A phenylalanine in a loop of the target, a bacterial helix-turn-helix transcriptional regulator, lay between the two chains of the starting antibody Fv and touched both. The outcomes below, like the structures, came from computer prediction rather than measurement.

Target: MDLFEIAEMVRERREAMGLTQAELAERSGVSRVRISHLESGRVFDMSFGKLSALLDACGMSLRVADTRDARPVFEEIRRENEDDLPGLG

Starting Fv: VH: QVQLLESGGKLVKPGGSLRLSCAASGFTFSKNIMIWIRQAPGKGLEWISYISSDGSRTIYADSLMGRFTISRDNAKNSLYLQMNSLRTEDTAVYYCARLAFNFDPSTNYFYSRLHWGQGTLVTVSS VL: DIVMTQSPLSLPVTPGEPASISCRSSQSLEDDDGNTNLEWYLQKPGQSPQLLIYLVSNRESGVPDRFSGSGSGTDFTLKISRVEAEDAGVYYCMQRRIAPLTFGGGTKVEIK

In silico complex, binder last:
């Protein structure tokens, strides 16, 4: 899973929740400009803290899984169930 | 080990079309962003396009004016660049590149690394 | 797009002497996390570019400690403390703060 795939999930969940990018920025503490660039696929790097805050505001979380690489990398990002976002399981 | 091998570069006349391929191995292709970057002979590096891991999102350099199309086939671990209406200024070595998404636990930062292929030469000349 | 400007364009160097390459960006490369997304690459003749330095000053694994990067905001420098013959090639700075990825025009380092 890459940052752009995560960004697409964020956009889809934000729209499903009826939130503007500005409203998501307020909830997450991530700037509206940063969210706009992330969702448009223009951001390549982000801190764990800001990415986690953004996902938490959308009812999602990050998990780190070990890989065969020299250090831990993400293999998979999972969504939590979100009671106010039907159909996300 | 990560391997990226471009192919399809050849001599083409102006106005022609060409499709480049990039064969990937040594990583989970379907979970990685892929990029095309080119370098005209004796010139600097120029980003062309990228495509998301599932292929649903593509972004292009404005200078291409809709002449190039990036695509991927995750079942074949392959990246493609369809180039149409070729011009002499499109003469370049075309590199396939992978953005390897890595987490550094010591800094709590996600930093994507570029891994480059070997390149394939496209020459556009009469 | 963020414009990256390198100088000098050509840098002949005597082996064992220091070298310095400048890179300037048209916008700050600092992101919202406080990181500065500037990389340095070396492209040796006939090869694809290889990463030397990431996030301004971090050496990639296997890169000798004679290479060092510095700078902030819009002004960046790559230094080679004692140039060796194997350091010949074209050096590029690249920003990745925001797409599109953009590169400096390159600095050709030649061993005299």
């Amino acid at each position: 899973m890459d940052l752009f795939e995560i960004a697409e999930m964020v956009r889809e969940r934000r729209e499903a929740m009826g939130l503007t990018q500005a409203e998501l920025a307020e909830r997450s503490g991530v700037s509206r400009v940063r969210i706009s660039h992330l969702e448009s696929g223009r951001v390549f790097d982000m801190s764990f803290g800001k990415l986690s805050a953004l996902l938490d505001a959308c009812g999602m979380s990050l998990r780190v899984a070990d890989t065969r690489d020299a250090r831990p990398v993400f293999e998979e990002i999972r969504r939590e169930n979100e009671d106010d976002l039907p159909g996300l399981g | 080990q990560v391997q990226l091998l471009e192919s399809g570069g050849k001599l083409v006349k102006p106005g022609g079309s060409l499709r480049l391929s990039c064969a990937a191995s040594g990583f989970t292709f379907s979970k990685n962003i892929m990029i095309w970057i080119r370098q005209a002979p004796g010139k600097g590096l120029e980003w062309i396009s990228y495509i998301s891991s599932d292929g649903s999102r593509t972004i292009y350099a404005d200078s291409l004016m809709g002449r190039f199309t990036i695509s991927r086939d995750n079942a074949k671990n392959s990246l493609y660049l369809q180039m149409n209406s070729l011009r002499t200024e499109d003469t370049a070595v075309y590199y396939c590149a992978r953005l390897a998404f890595n987490f550094d636990p010591s800094t709590n930062y996600f930093y994507s690394r570029l891994h480059w292929g070997q390149g394939t030469l496209v020459t556009v000349s009469s | 797009d963020i414009v990256m400007t390198q100088s000098p364009l050509s840098l002949p160097v005597t082996p064992g002497e220091p070298a310095s390459i400048s890179c300037r960006s048209s916008q700050s490369l600092e992101d919202d996390d406080g990181n500065t997304n500037l990389e340095w690459y070396l492209q040796k003749p006939g090869q694809s570019p290889q990463l030397l330095i990431y996030l301004v000053s971090n050496r990639e694994s296997g890169v000798p400690d004679r290479f060092s990067g510095s700078g902030s905001g819009t002004d960046f420098t790559l230094k080679i403390s004692r140039v060796e013959a194997e350091d010949a090639g074209v050096y590029y700075c690249m920003q990745r703060r925001i797409a599109p990825l953009t590169f400096g025009g390159g600095t050709k380092v030649e061993i005299k």

That phenylalanine was F44. Antibody residues carry VH or VL and are numbered sequentially along each chain; unprefixed residues belong to the target. Each mutant was built on the reference, the best design so far.

## Mutant 1

VH R to N at position 57, with L to V at 99, lowered predicted affinity relative to the reference. VH R57 had formed a salt bridge with E8 and a hydrogen bond to the E39 backbone, while VH L99 had packed against F44. Shorter side chains may have fallen short of these partners, but the mutant could not be placed reliably.

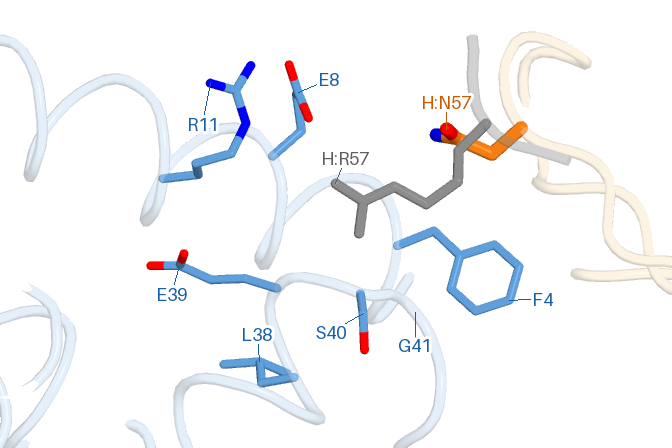
VH R to N at 57 near target E8 and E39, with the old side chain gray, the new one orange and target residues blue. In every panel, a dashed line is a polar contact in that particular model; the text counts only contacts that most of the models share.

## Mutant 2

With VL D to W at position 32 and D to Q at 33, the modelled interface was likely far worse than the reference's. In CDR-L1, VL D32 had hydrogen-bonded to S31, and VL D33 had paired with R34 and bonded to S47. No trustworthy complex emerged. Removing two acids beside the basic R34 and K50 was a plausible cause.

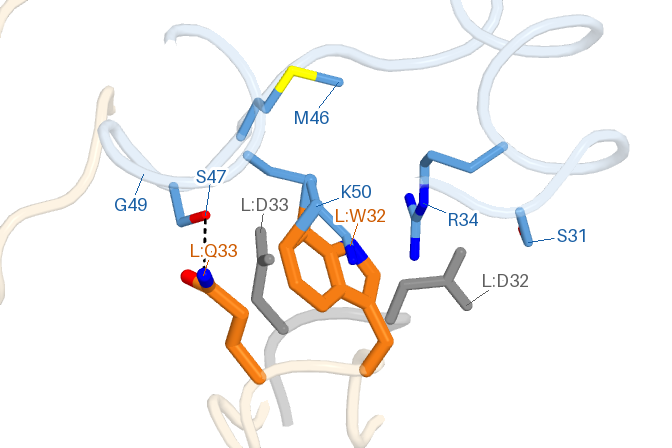
VL D to W at 32 and D to Q at 33, near target S31, R34 and K50.

## Mutant 3

VH F to L at position 110 and VL A to Q at 99 gave far poorer predicted recognition. VH F110 had rested against the hydrophobic F48, L51, L62 and F74. VL A99 had lain against R42 and F44, its backbone bonded to R42. The mutant's placement was uncertain, so lost packing could not be distinguished from crowding.

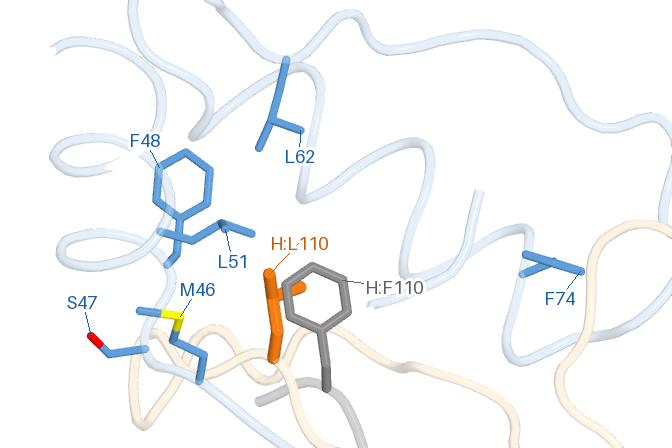
VH F to L at 110, near target F48, L51, L62 and F74.

## Mutant 4

VL R to K at position 96 and I to L at 98 raised predicted affinity, making this the reference. VL K96 kept the salt bridge to D45 and added packing on F44, while VL L98 still touched H37 and R42. VH S112 and VL N37 gained hydrogen bonds to D45, suggesting that the slimmer lysine left room for other donors. VH R57 lost its E8 salt bridge, so that pair appeared dispensable.

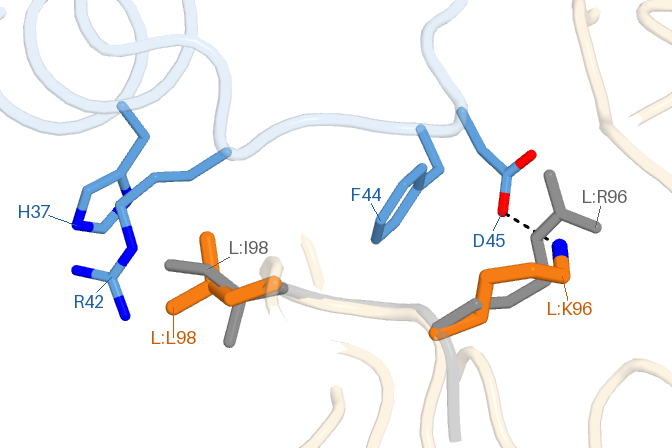
VL R to K at 96 and I to L at 98, near target H37, R42, F44 and D45.

## Mutant 5

After VH S to T at position 52 and D to S at 54, the computed interface was probably about equal to the reference's. VH T52 touched F4 as the serine had. VH D54 had sat close to E5, another acid, but also made a backbone bond to it; VH S54 made no lasting contact. Reduced repulsion and the lost bond may have cancelled out.

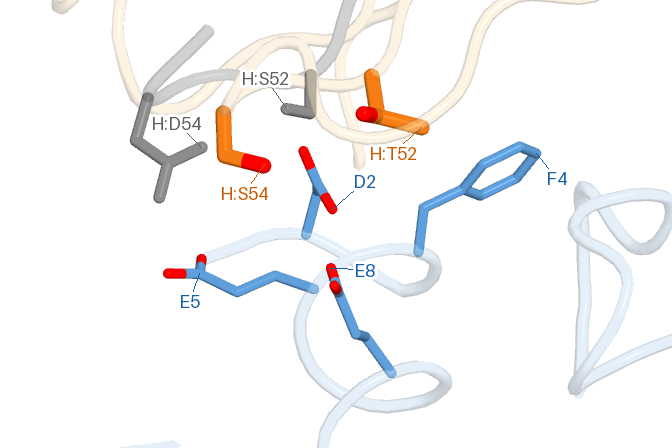
VH S to T at 52 and D to S at 54, near target F4 and E5.

## Mutant 6

VH Y to I at position 50 and VL L to N at 101 made predicted recognition poorer. VH I50 preserved the packing on F4 and F44, but VL N101 gave up the leucine's contact with F44. VL K96 also left that ring, and VL N37 lost its bond to D45. A polar amide probably suited this aromatic surface poorly.

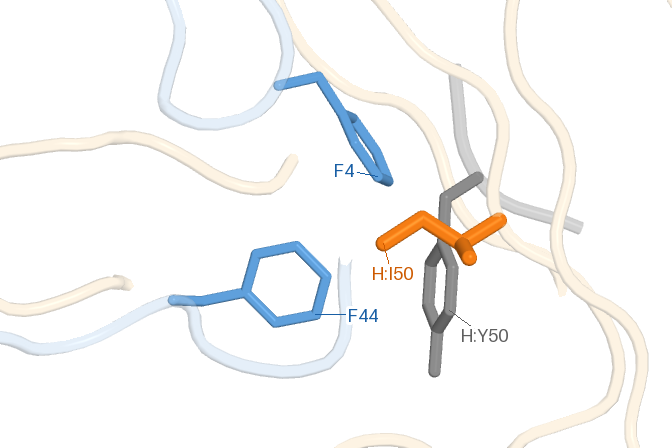
VH Y to I at 50, near target F4 and F44.

## Mutant 7

VH Y to N at position 50 and F to Y at 103 left predicted affinity essentially unchanged. VH N50 held F4 but lost F44, while VH Y103 extended its packing from F48 to V64 and P72. Either these effects offset each other or both mattered little. Tolerating the loss of the VH Y50 ring cast further suspicion on VL N101 in mutant 6.

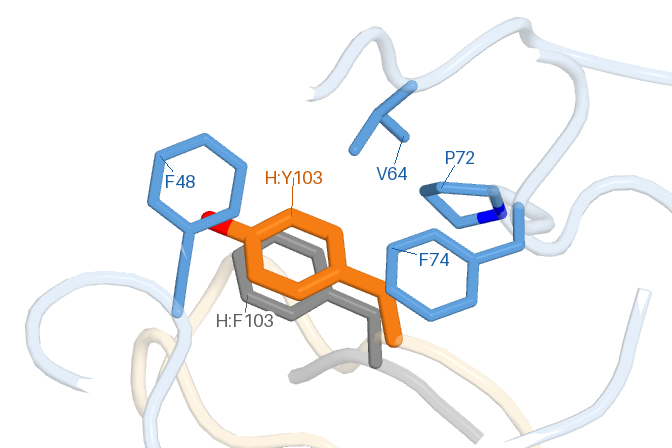
VH F to Y at 103, near target F48, V64 and P72.

## Mutant 8

VH I to N at position 59, VL D to W at 32 and VL A to Y at 99 produced a modelled interface likely far inferior to the reference's. VH N59 lost only a glancing contact with G41. VL W32 stayed against R34 but lost hydrogen bonds to S31 and K50. VL Y99 kept its packing and one of two bonds to R42. Bulk at either VL position may have disturbed close polar contacts.

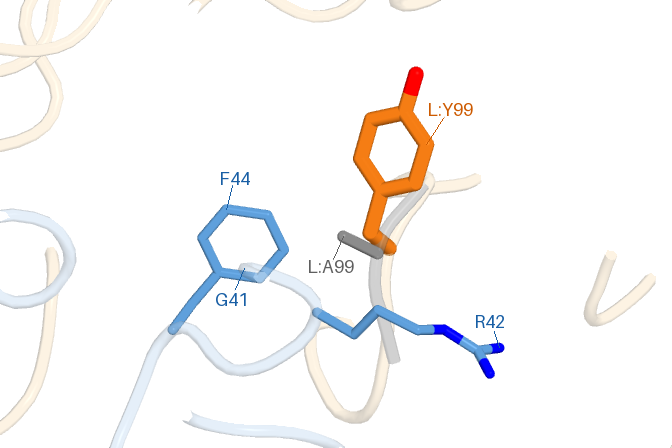
VL A to Y at 99, near target R42 and F44.

## Mutant 9

With VH D to Y at position 54, VL D to E at 32 and VL D to T at 33, predicted recognition declined. VH Y54 gained contacts with M1, but VL E32 lost the bonds to S31 and K50 despite keeping its charge. VL T33 merely grazed S47 and K50, without the R34 salt bridge or the S47 bonds. Aspartate's length, as well as its charge, seemed to matter here.

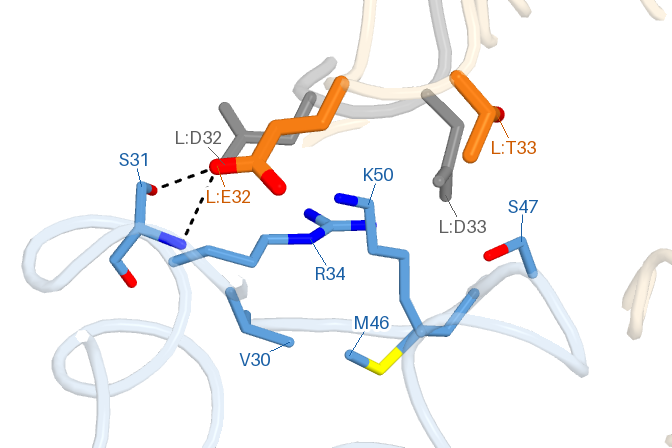
VL D to E at 32 and D to T at 33, near target S31, R34, S47 and K50.

## Mutant 10

Three VH substitutions, K to E at position 31, N to D at 32 and D to S at 54, improved predicted affinity and were carried forward. VH positions 31 and 32, previously without stable contacts, both formed salt bridges with R71. VH S54 replaced a like-charge encounter with a hydrogen bond to E5, which VH S52 now also bonded. Because VH S54 had appeared in the neutral mutant 5, the new acids were the likelier source of the gain.

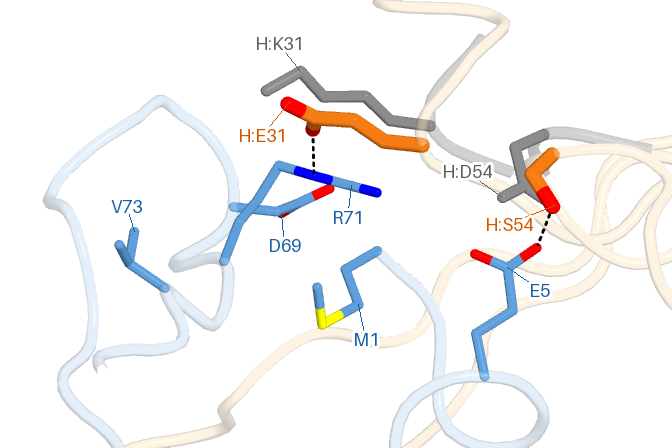
VH K to E at 31 and D to S at 54, near target E5 and R71.

## Mutant 11

For VH S to N at position 53 and VL D to Q at both 31 and 32, the computed interface was likely much worse than the reference's. VH N53 lost the serine's side-chain bonds to D2 and E5, and its neighbours loosened their hold on E5. VL Q31 reduced a salt bridge with R34 to a hydrogen bond, while VL Q32 shifted toward G29 and V30. Neutral amides apparently could not replace the hydroxyl, the acids, or both.

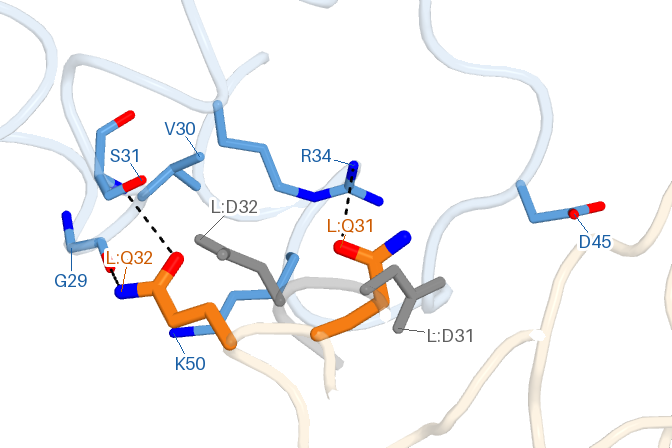
VL D to Q at 31 and 32, near target G29, S31 and R34.

## Mutant 12

VH I to V at position 33 and F to L at 110 improved predicted recognition, giving a new reference. VH V33 still packed on D2 and F4. VH L110 kept the backbone bond to M46 and the P72 contact, trading F48, L51 and L62 for F74. VH Y50, VH S53 and VH L99 gained contacts with G41, M1 and F4 respectively, so smaller side chains may have allowed closer seating. This also implicated VL Q99 in mutant 3, although the backgrounds differed.

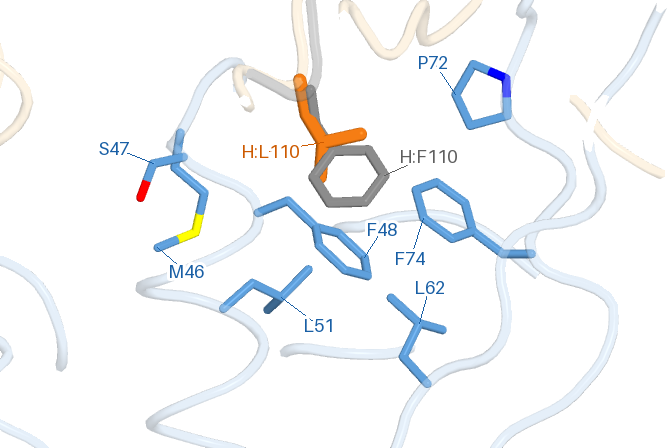
VH F to L at 110, near target M46, P72 and F74.

## Mutant 13

VH S to T at position 52 and A to T at 100 brought no clear change in predicted affinity. VH T52 kept the bond to E5 and added packing on D2, and VH T100 pressed against R71, which alanine had only brushed. Nearby, VH S53 lost M1 and VH R57 its packing on F4, perhaps offsetting these additions.

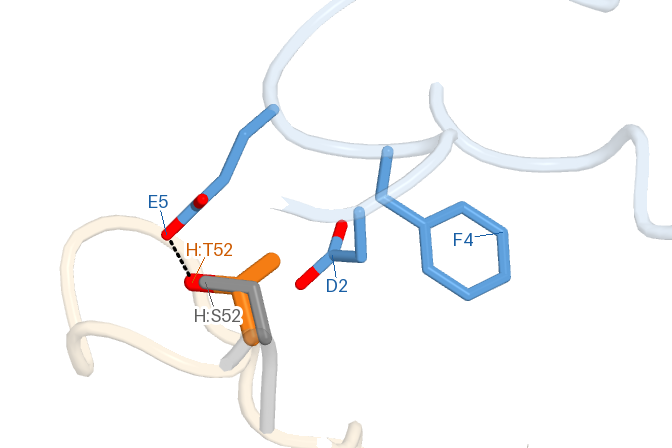
VH S to T at 52, near target D2 and E5.

## Mutant 14

With VH R to P at position 98 and VL K to M at 96, the modelled interface was probably worse than the reference's. VH P98 removed a positive charge near R71, though proline might also have strained CDR-H3. VL M96 retained the F44 packing but could not form the D45 salt bridge, and VH Y111 and VH S112 each lost a contact with D45. That acid seemed to need a charged partner.

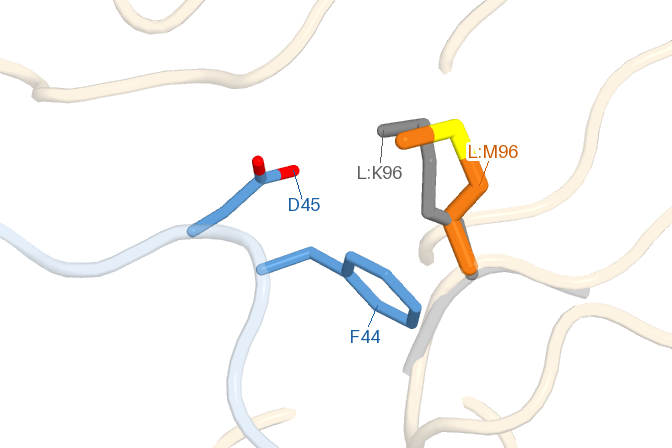
VL K to M at 96, near target F44 and D45.

## Mutant 15

VH R to L at position 57, VH Y to H at 109 and VL D to R at 33 left predicted recognition far poorer. VH L57 kept packing on F4 but lost bonds to the F4 and E39 backbones. VH H109 preserved the tyrosine's contacts with D45, M46 and S47. VL R33 forfeited salt bridges to R34 and K50 and the bonds to S47. Placing a positive charge against two basic residues was the most plausible cause.

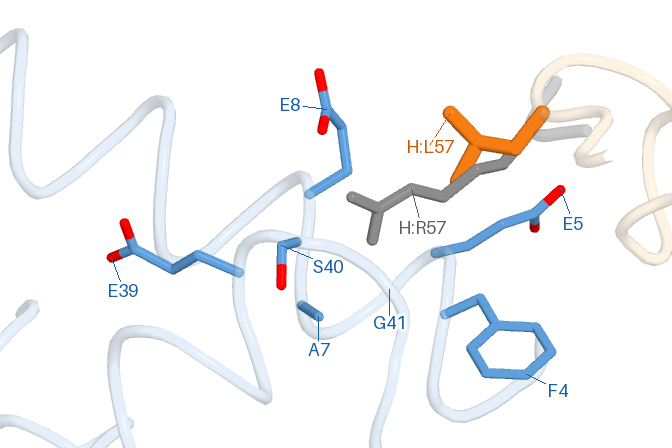
VH R to L at 57, near target F4 and E39.

## What the predictions favored

Mutant 12 was the best design, predicted to bind far better than the starting Fv. It combined VH E31, D32, V33, S54 and L110 with VL K96 and L98.

Final Fv: VH: QVQLLESGGKLVKPGGSLRLSCAASGFTFSEDVMIWIRQAPGKGLEWISYISSSGSRTIYADSLMGRFTISRDNAKNSLYLQMNSLRTEDTAVYYCARLAFNFDPSTNYLYSRLHWGQGTLVTVSS VL: DIVMTQSPLSLPVTPGEPASISCRSSQSLEDDDGNTNLEWYLQKPGQSPQLLIYLVSNRESGVPDRFSGSGSGTDFTLKISRVEAEDAGVYYCMQKRLAPLTFGGGTKVEIK

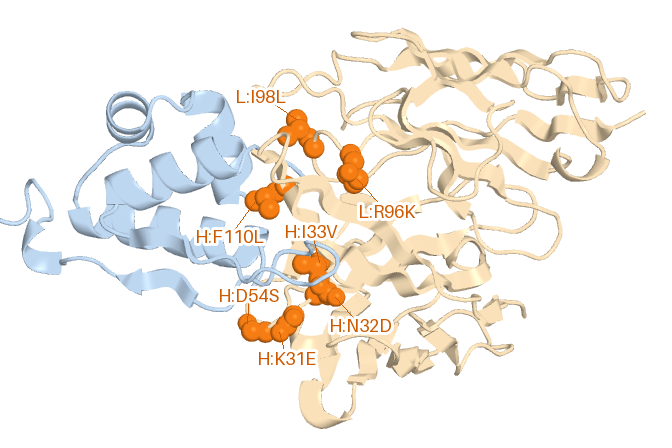
The final complex, with the target pale blue, the Fv pale orange and substituted side chains as orange spheres.

Substitutions always came in groups, so preferences at single positions remained inferences. At the centre, the predictions favored hydrophobic side chains at VH 99 and VL 101 against F44, lysine at VL 96 for D45, and alanine at VL 99, whose backbone bonded to R42. Moderate hydrophobic residues sufficed at VH 33, against F4, and VH 110, against P72 and F74.

Around the rim, they favored aspartates at VL 31 to 33 for R34 and K50, and acid in CDR-H1 for R71, where only VH D32 kept its salt bridge in the final model. Small hydroxyl residues at VH 52 to 54 suited D2 and E5, and arginine at VH 57 reached the E39 backbone.

They argued against replacing the CDR-L1 aspartates, enlarging VL 99, making VL 101 polar or removing the charge at VL 96.